Interviewer: What is the target, and where does the binder sit?

Designer: It is a DUF3783 domain-containing protein from Clostridium. The binder, a 66-residue minibinder, lies against one of its strands and the helices on either side. Nothing here has been tested at the bench: the structures and all effects on binding are a model's predictions.

Interviewer: The target sequence is: MAKSKKCVLAYGLSEEEISKIESQNIKVIEIKNNMTSMTLESIVNEKLDENSYDELPLSEKALIFNGFKDEQLKYTIRYIRGFLQGGVLAVSTPQNNKWTFKYLLEHLIEEREWYHTQQKGRK

The starting binder is: GRAERMRLVREAAAVVRRNRGKKQIIDFIPQPGMAYLHVESPSGEEFFFEIDKEEQLKFLELVAEN

Folding the sequences together gives this model.
């Protein structure tokens, strides 16, 4: 059975933040604004398709964890939270890695807003 | 089971509430159908377990109360 490659897909992070993650011997694939219409699967496999240059920057930082076991995920997030606050986190899976990064990020933001709306007590 | 997860949710939320204003880790890490809740206090109290949407809503409600 083939294993998923362990990597972090990083959107909106600074060069310093990316370097800190890489210092832990973790592969980082930076998602740039011309890549947001690529699927997660294509990004993980580094099959770049740079066919959209006019996408507006998404206003959220994102980290997508691919191929992490639970203990690795916990320790990696603990390390990252020592220097990076905010943003959205997600795990890539065979089900969601067919989604574009843009669709995933918008979905995560909408879901977060939905939870906040539910907490305020109106339907 | 659900009862144990809900007890952990309440316990994790209590840790978050008593550490307001301090540096602590509070993350949801979604995947289809569930999320991991990750809470870590400045004193090293640690929670990392799977939750469903109802449990996540309850956690957020509890953290927002006070």
């Amino acid at each position: 059975m083939a294993k998923s490659k362990k990597c972090v897909l990083a959107y909106g992070l600074s060069e310093e933040e990316i370097s800190k993650i890489e210092s832990q011997n973790i592969k980082v694939i930076e998602i740039k604004n011309n890549m947001t219409s690529m699927t997660l699967e294509s990004i993980v496999n580094e099959k770049l398709d740079e066919n959209s240059y006019d996408e507006l920057p998404l206003s959220e930082k994102a980290l997508i964890f691919n191929g992490f076991k639970d203990e690795q995920l916990k320790y990696t997030i603990r390390y990252i939270r020592g220097f990076l606050q905010g943003g959205v986190l997600a795990v890539s899976t065979p089900q969601n890695n067919k989604w574009t990064f843009k669709y995933l990020l918008e979905h995560l933001i909408e879901e977060r807003e939905w939870y906040h709306t539910q907490q305020k007590g109106r339907k | 089971g659900r009862a144990e997860r809900m007890r952990l949710v309440r316990e994790a939320a209590a840790v978050v509430r008593r550490n307001r204003g301090k540096k602590q880790i509070i993350d949801f890490i979604p995947q289809p159908g569930m999320a991991y809740l990750h809470v870590e206090s400045p004193s090293g109290e640690e929670f990392f377990f799977e939750i469903d949407k109802e449990e996540q809503l309850k956690f957020l409600e509890l953290v927002a109360e006070n």

The first mutant combines E46→K and L57→E in the binder. What happens?

Designer: E46, on the binder's third strand, forms salt bridges with target K74 and R78. L57, on its second helix, rests against target W114, Y115 and Q118. Predicted affinity falls sharply, and no reliable pose emerges. Lysine may repel the basic pair, and glutamate may suit the aromatic patch poorly, but the two effects cannot be separated.

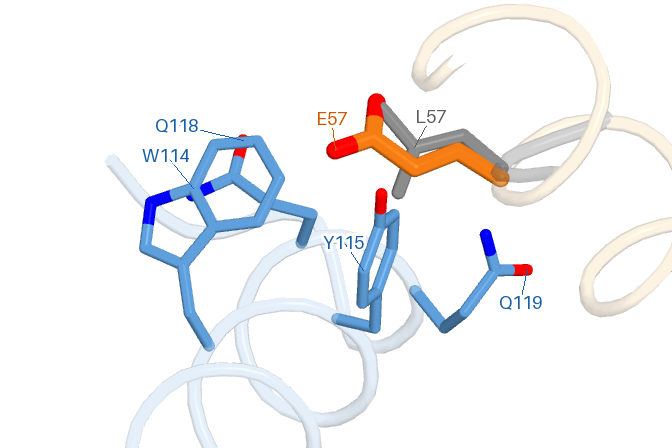
L57→E overlaid on the earlier pose near target W114, Y115 and Q118, with the old side chain gray, the new one orange and target residues blue. The close-ups each come from a single predicted structure, whose polar contacts are dashed; the text follows the consensus of the predictions, so the two can differ.

Interviewer: What about F48→E?

Designer: F48, also on the third strand, lies against target D70, L73 and K74. This mutant ranks far lower than the start and cannot be placed with confidence. It probably loses nonpolar contact with L73 while bringing a negative charge near D70.

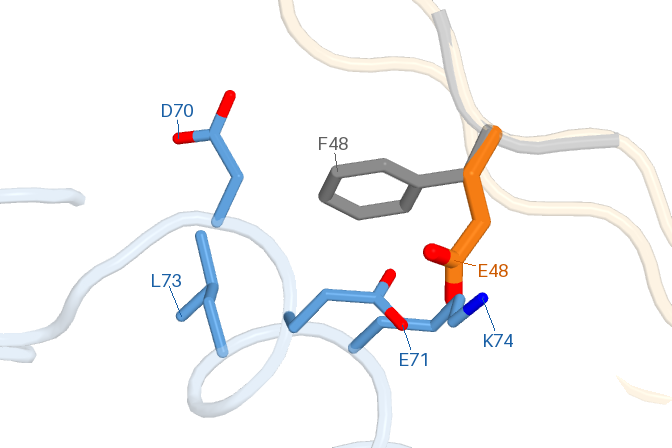
F48→E overlaid on the earlier pose, beside target D70, L73 and K74.

Interviewer: And Y36→G?

Designer: Y36, on the binder's second strand, touches target D70 and L73 and hydrogen-bonds to D70. The mutant badly underperforms in silico, with no dependable pose. Glycine removes both ring and hydroxyl, and its flexibility may also loosen the strand.

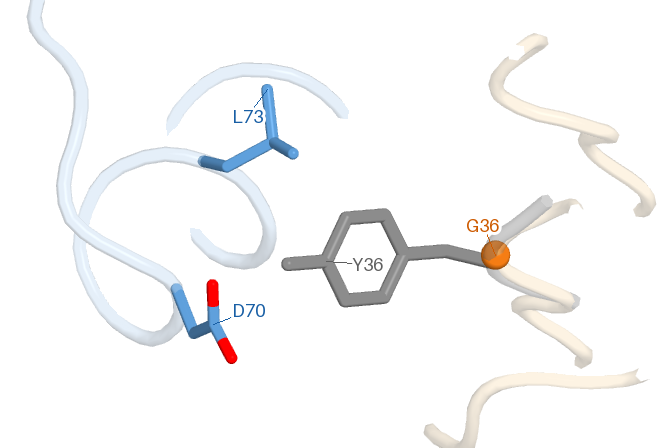
Y36→G overlaid on the earlier pose, beside target D70 and L73.

Interviewer: How does I29→V fare together with E46→Q?

Designer: I29, on the binder's first strand, nestles among target I77, L89 and A90, while E46 pairs with K74 and R78. Predicted affinity falls, and the binding mode is uncertain. Valine may fill the hydrophobic patch less fully, and glutamine cannot form salt bridges, but either change could be responsible.

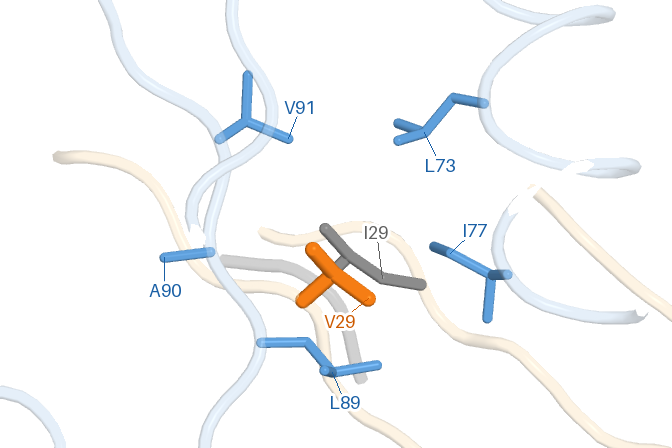
I29→V near target I77, L89 and A90.

Interviewer: What does D27→Y do?

Designer: D27, on the first strand, makes a salt bridge with target R81 and touches L89. The mutant ranks much lower, without a convincing pose. The likely cost is the charge pairing, which tyrosine cannot supply.

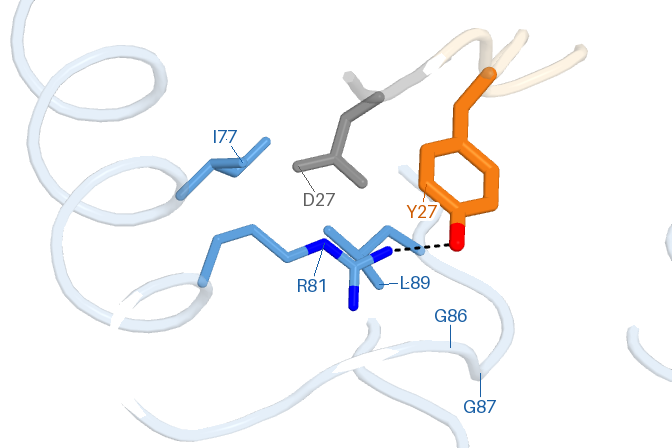
D27→Y near target I77, R81 and L89.

Interviewer: And D27→F with P30→K?

Designer: Besides D27's link to R81, this involves binder P30, which touches target L108 and shares a backbone hydrogen bond with V91. Predicted affinity falls steeply, leaving the placement unclear. Losing the salt bridge would fit both aromatic replacements of D27, though the lysine's share is unknown.

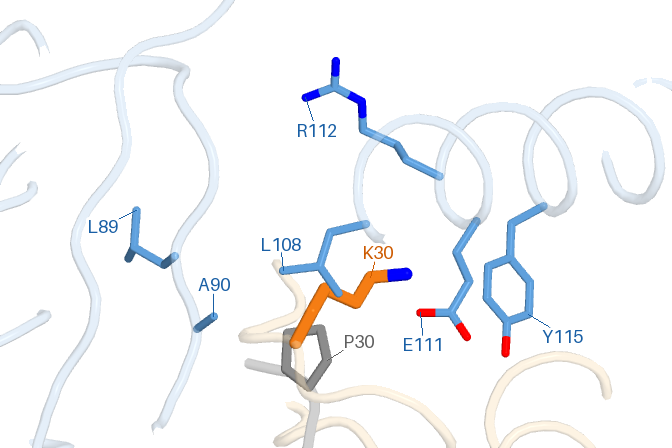
P30→K near target L89, L108 and E111.

Interviewer: What comes of H38→W?

Designer: H38, on the binder's second strand, contacts target I77. The mutant underperforms in silico by a wide margin, and its contacts cannot be trusted. Tryptophan's double ring may be too bulky to fit against this target helix.

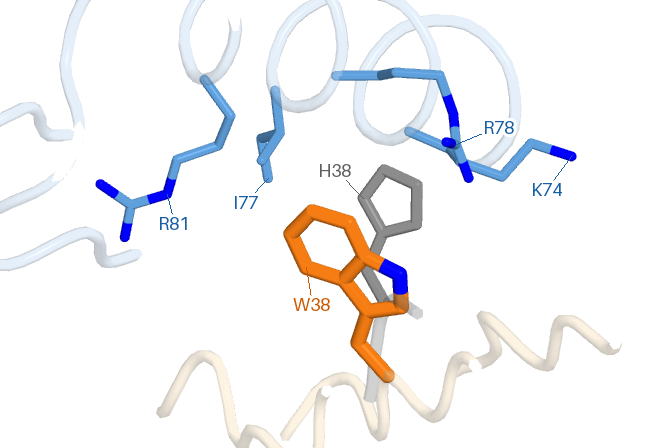
H38→W near target K74, I77 and R78.

Interviewer: Back at binder position 48, what about F48→I?

Designer: The original ring covers target D70, L73 and K74. With isoleucine the design ranks far lower and has no settled pose. Hydrophobicity alone seems insufficient, perhaps because a branched chain cannot copy the ring's flat face.

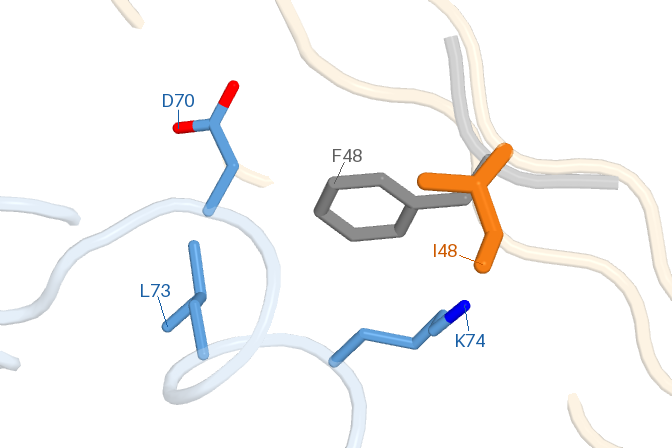
F48→I overlaid on the earlier pose, beside target D70, L73 and K74.

Interviewer: And F48→L?

Designer: This replaces the same ring over D70, L73 and K74. Predicted affinity again falls heavily, with no reliable complex. Taken together, the three replacements suggest that phenylalanine's size and shape matter here.

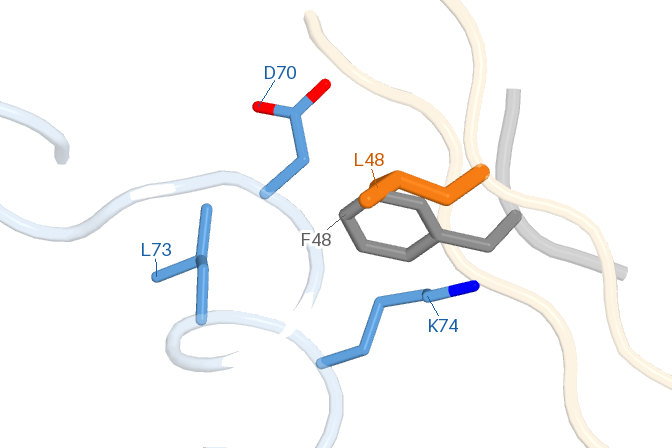
F48→L near target D70, L73 and K74.

Interviewer: How about I25→W?

Designer: I25, on the first strand, leans on target R78 and R81. The mutant ranks much lower and cannot be positioned with any certainty. A compact side chain may fit along those arginines where a large ring does not.

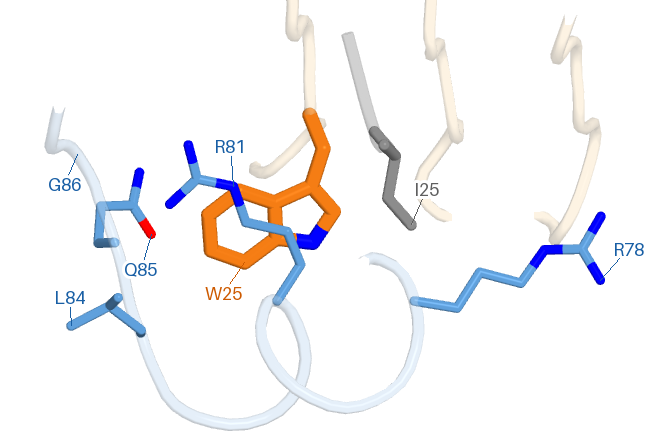
I25→W near target R78, R81 and L84.

Interviewer: What happens with L57→Y?

Designer: Binder L57 sits against target W114, Y115 and Q118. Tyrosine strongly underperforms in silico, and the pose is unresolved. Aromatic neighbors do not guarantee room for another ring, and leucine's shape probably fits better.

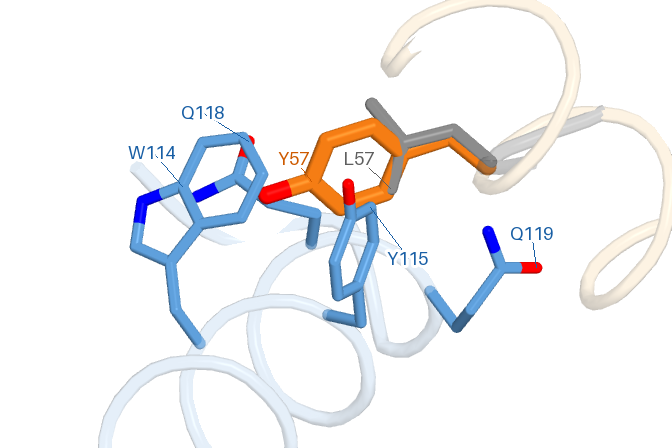
L57→Y overlaid on the earlier pose, beside target W114, Y115 and Q118.

Interviewer: And E46→S?

Designer: Binder E46 holds the salt bridges to target K74 and R78. Predicted affinity rises sharply, making this the best design so far, and S46 is carried forward. Serine only grazes those two residues, while binder H38 gains contact with K74. A smaller side chain may let the sheet settle against the helix, though the contacts do not fully explain so large a gain. A modelled salt bridge need not be a net benefit.

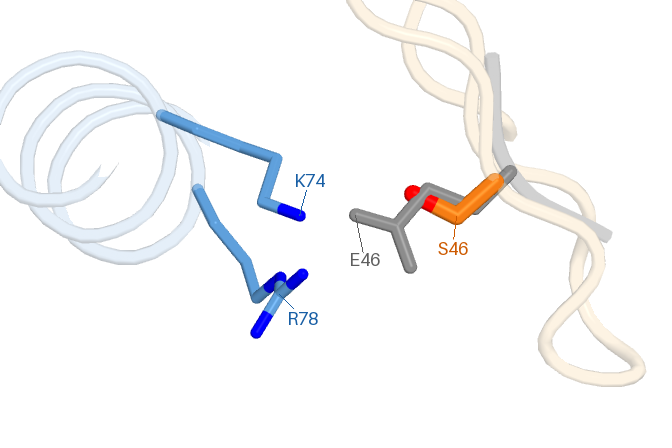
E46→S near target K74 and R78.

Interviewer: On that background, what does K53→R do?

Designer: K53, on the binder's second helix, forms a salt bridge with target E111. The mutant ranks far lower than the best design so far. Yet arginine keeps the bridge and adds contact with target W114, so the contacts leave this result unexplained.

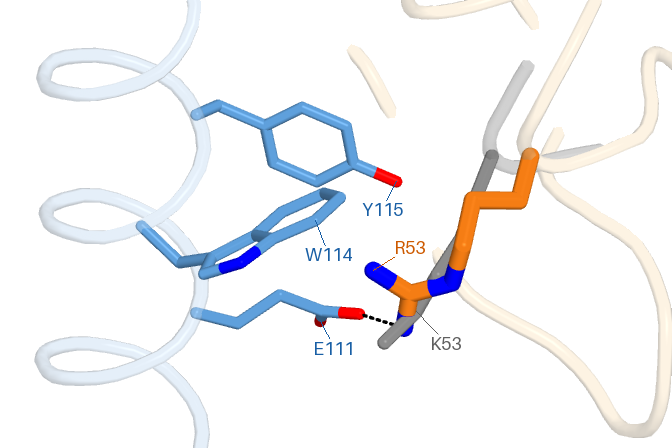
K53→R near target E111, W114 and Y115.

Interviewer: What about L57→R?

Designer: Binder L57 now touches target R122 as well as W114, Y115 and Q118. Predicted affinity falls a long way, with no trustworthy pose. Repulsion from R122 may contribute, but losing leucine's nonpolar fit is the simpler reading across all its replacements.

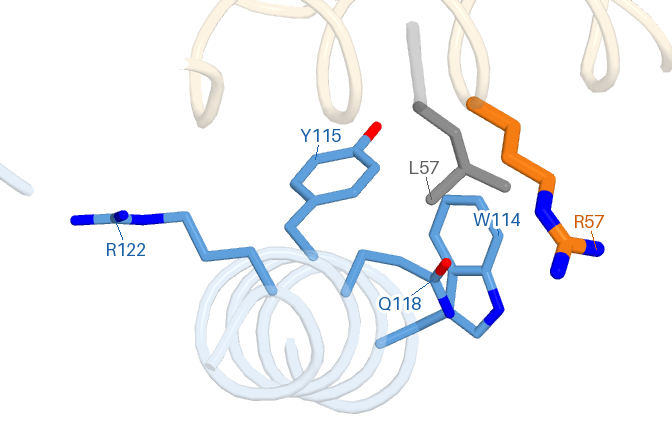
L57→R near target W114, Y115, Q118 and R122.

Interviewer: How does P30→Y fare?

Designer: Binder P30 touches target L108 and bonds to the backbone of V91. The mutant greatly outperforms the best design so far in silico, so Y30 is kept alongside S46. Both contacts persist, and a backbone hydrogen bond to target L89 appears. Contact with target T93 also passes from binder P32 to Q31. Proline lacks a backbone NH, so replacing it probably lets the two proteins' strands pair more fully.

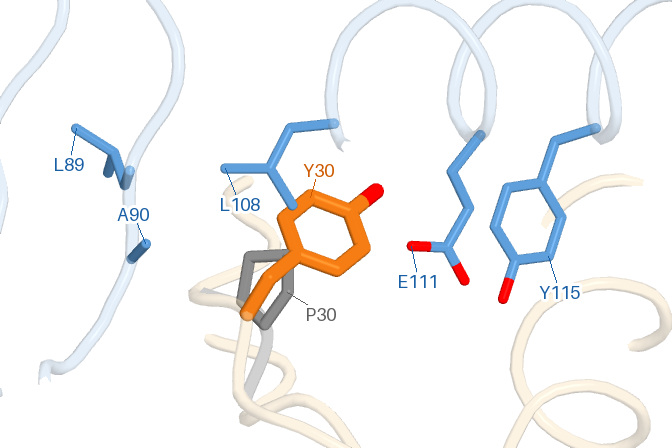
P30→Y near target L89, A90 and L108.

Interviewer: And I29→K with Y36→E?

Designer: Binder I29 meets target I77, L89 and A90, while Y36 touches L73 and hydrogen-bonds to D70. This mutant ranks far lower, and its pose is in doubt. Lysine would put a charge in a hydrophobic patch and glutamate would face an acid, and either could account for the loss.

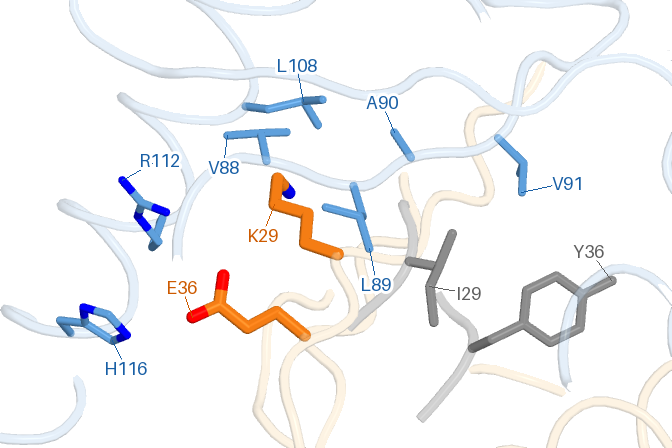
I29→K and Y36→E, shown with target L89, A90 and V91.

Interviewer: What does E40→D change?

Designer: E40, on the second strand, lies along target R78 and forms a salt bridge with it. Predicted affinity is essentially unchanged, so E40 stays. Aspartate keeps the bridge but loses the packing, while binder S46 gains a hydrogen bond to R78. These changes may offset each other.

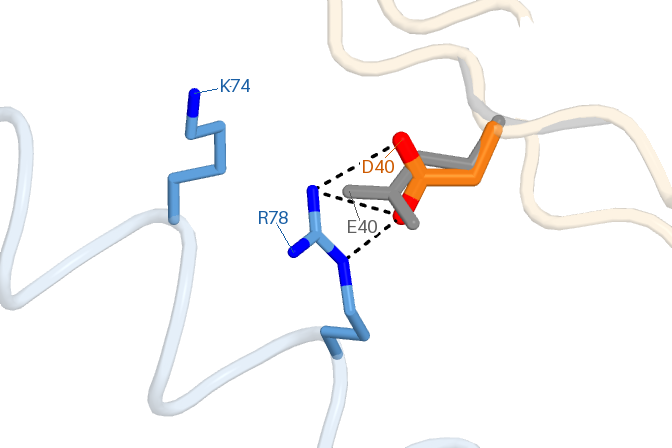
E40→D near target K74 and R78.

Interviewer: What about Y30→Q together with H38→F?

Designer: Binder Y30 bonds to the backbone of target L89 and V91 and touches L108, while H38 contacts K74 and I77. The mutant ranks higher and becomes the best design so far, with both mutations retained. Q30 preserves tyrosine's contacts, suggesting that the ring is dispensable. F38 reaches target R78 as well as K74 and I77, and may cover the helix better without tryptophan's bulk. Neither mutation can be credited alone.

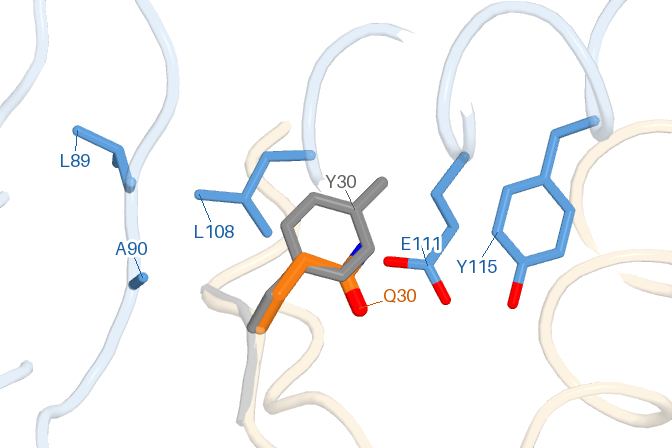
Y30→Q near target L89, A90 and L108.

Interviewer: And Q30→M?

Designer: Binder Q30 has the backbone bonds to target L89 and V91 and the contact with L108. With methionine, predicted affinity falls. It keeps those interactions and also touches target E111, but binder P32 loses contact with target Q95. Binder E50 also moves away from the like-charged target D70, which ought to help, so the contacts give no clear explanation.

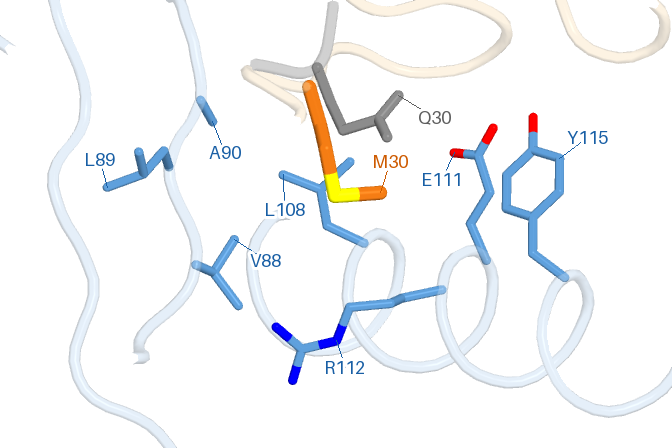
Q30→M near target L89, L108 and E111.

Interviewer: Which design is best overall?

Designer: The one carrying P30→Q, H38→F and E46→S. It ranks far higher than the start and has a confidently predicted interface. Its sequence is: GRAERMRLVREAAAVVRRNRGKKQIIDFIQQPGMAYLFVESPSGESFFFEIDKEEQLKFLELVAEN

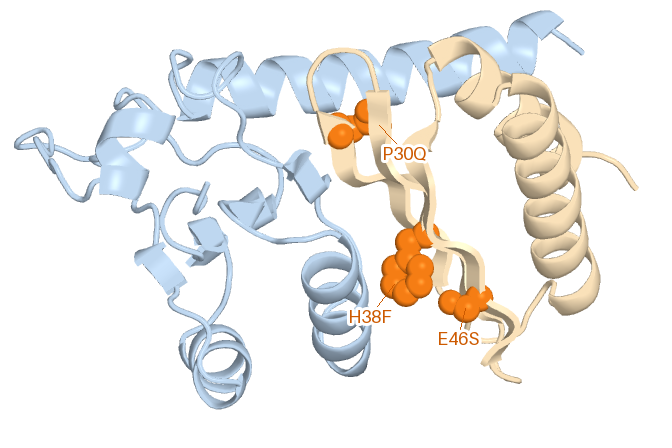
The final complex, with the target pale blue, the binder pale orange and the side chains changed by P30→Q, H38→F and E46→S as orange spheres.

Interviewer: So what does this target want from a binder?

Designer: The predictions favor a first strand that pairs with the backbone of target L89 and V91, with a free backbone NH at binder position 30, where glutamine does better than methionine. Along that strand, they favor compact hydrophobic side chains at I25 and I29, and the acid D27 facing target R81.

Against the target helix spanning D70 to R78, they favor single aromatic rings at binder Y36, F38 and F48, either acid at position 40, and a small serine at 46, which hydrogen-bonds to target K74 in the final model. On the binder's second helix, they favor L57 against target W114 and Y115, and lysine over arginine at 53.

They argue against tryptophan at binder positions 25 and 38, tyrosine at 27 and 57, removing the rings at 36 and 48, and putting charges into the nonpolar contacts.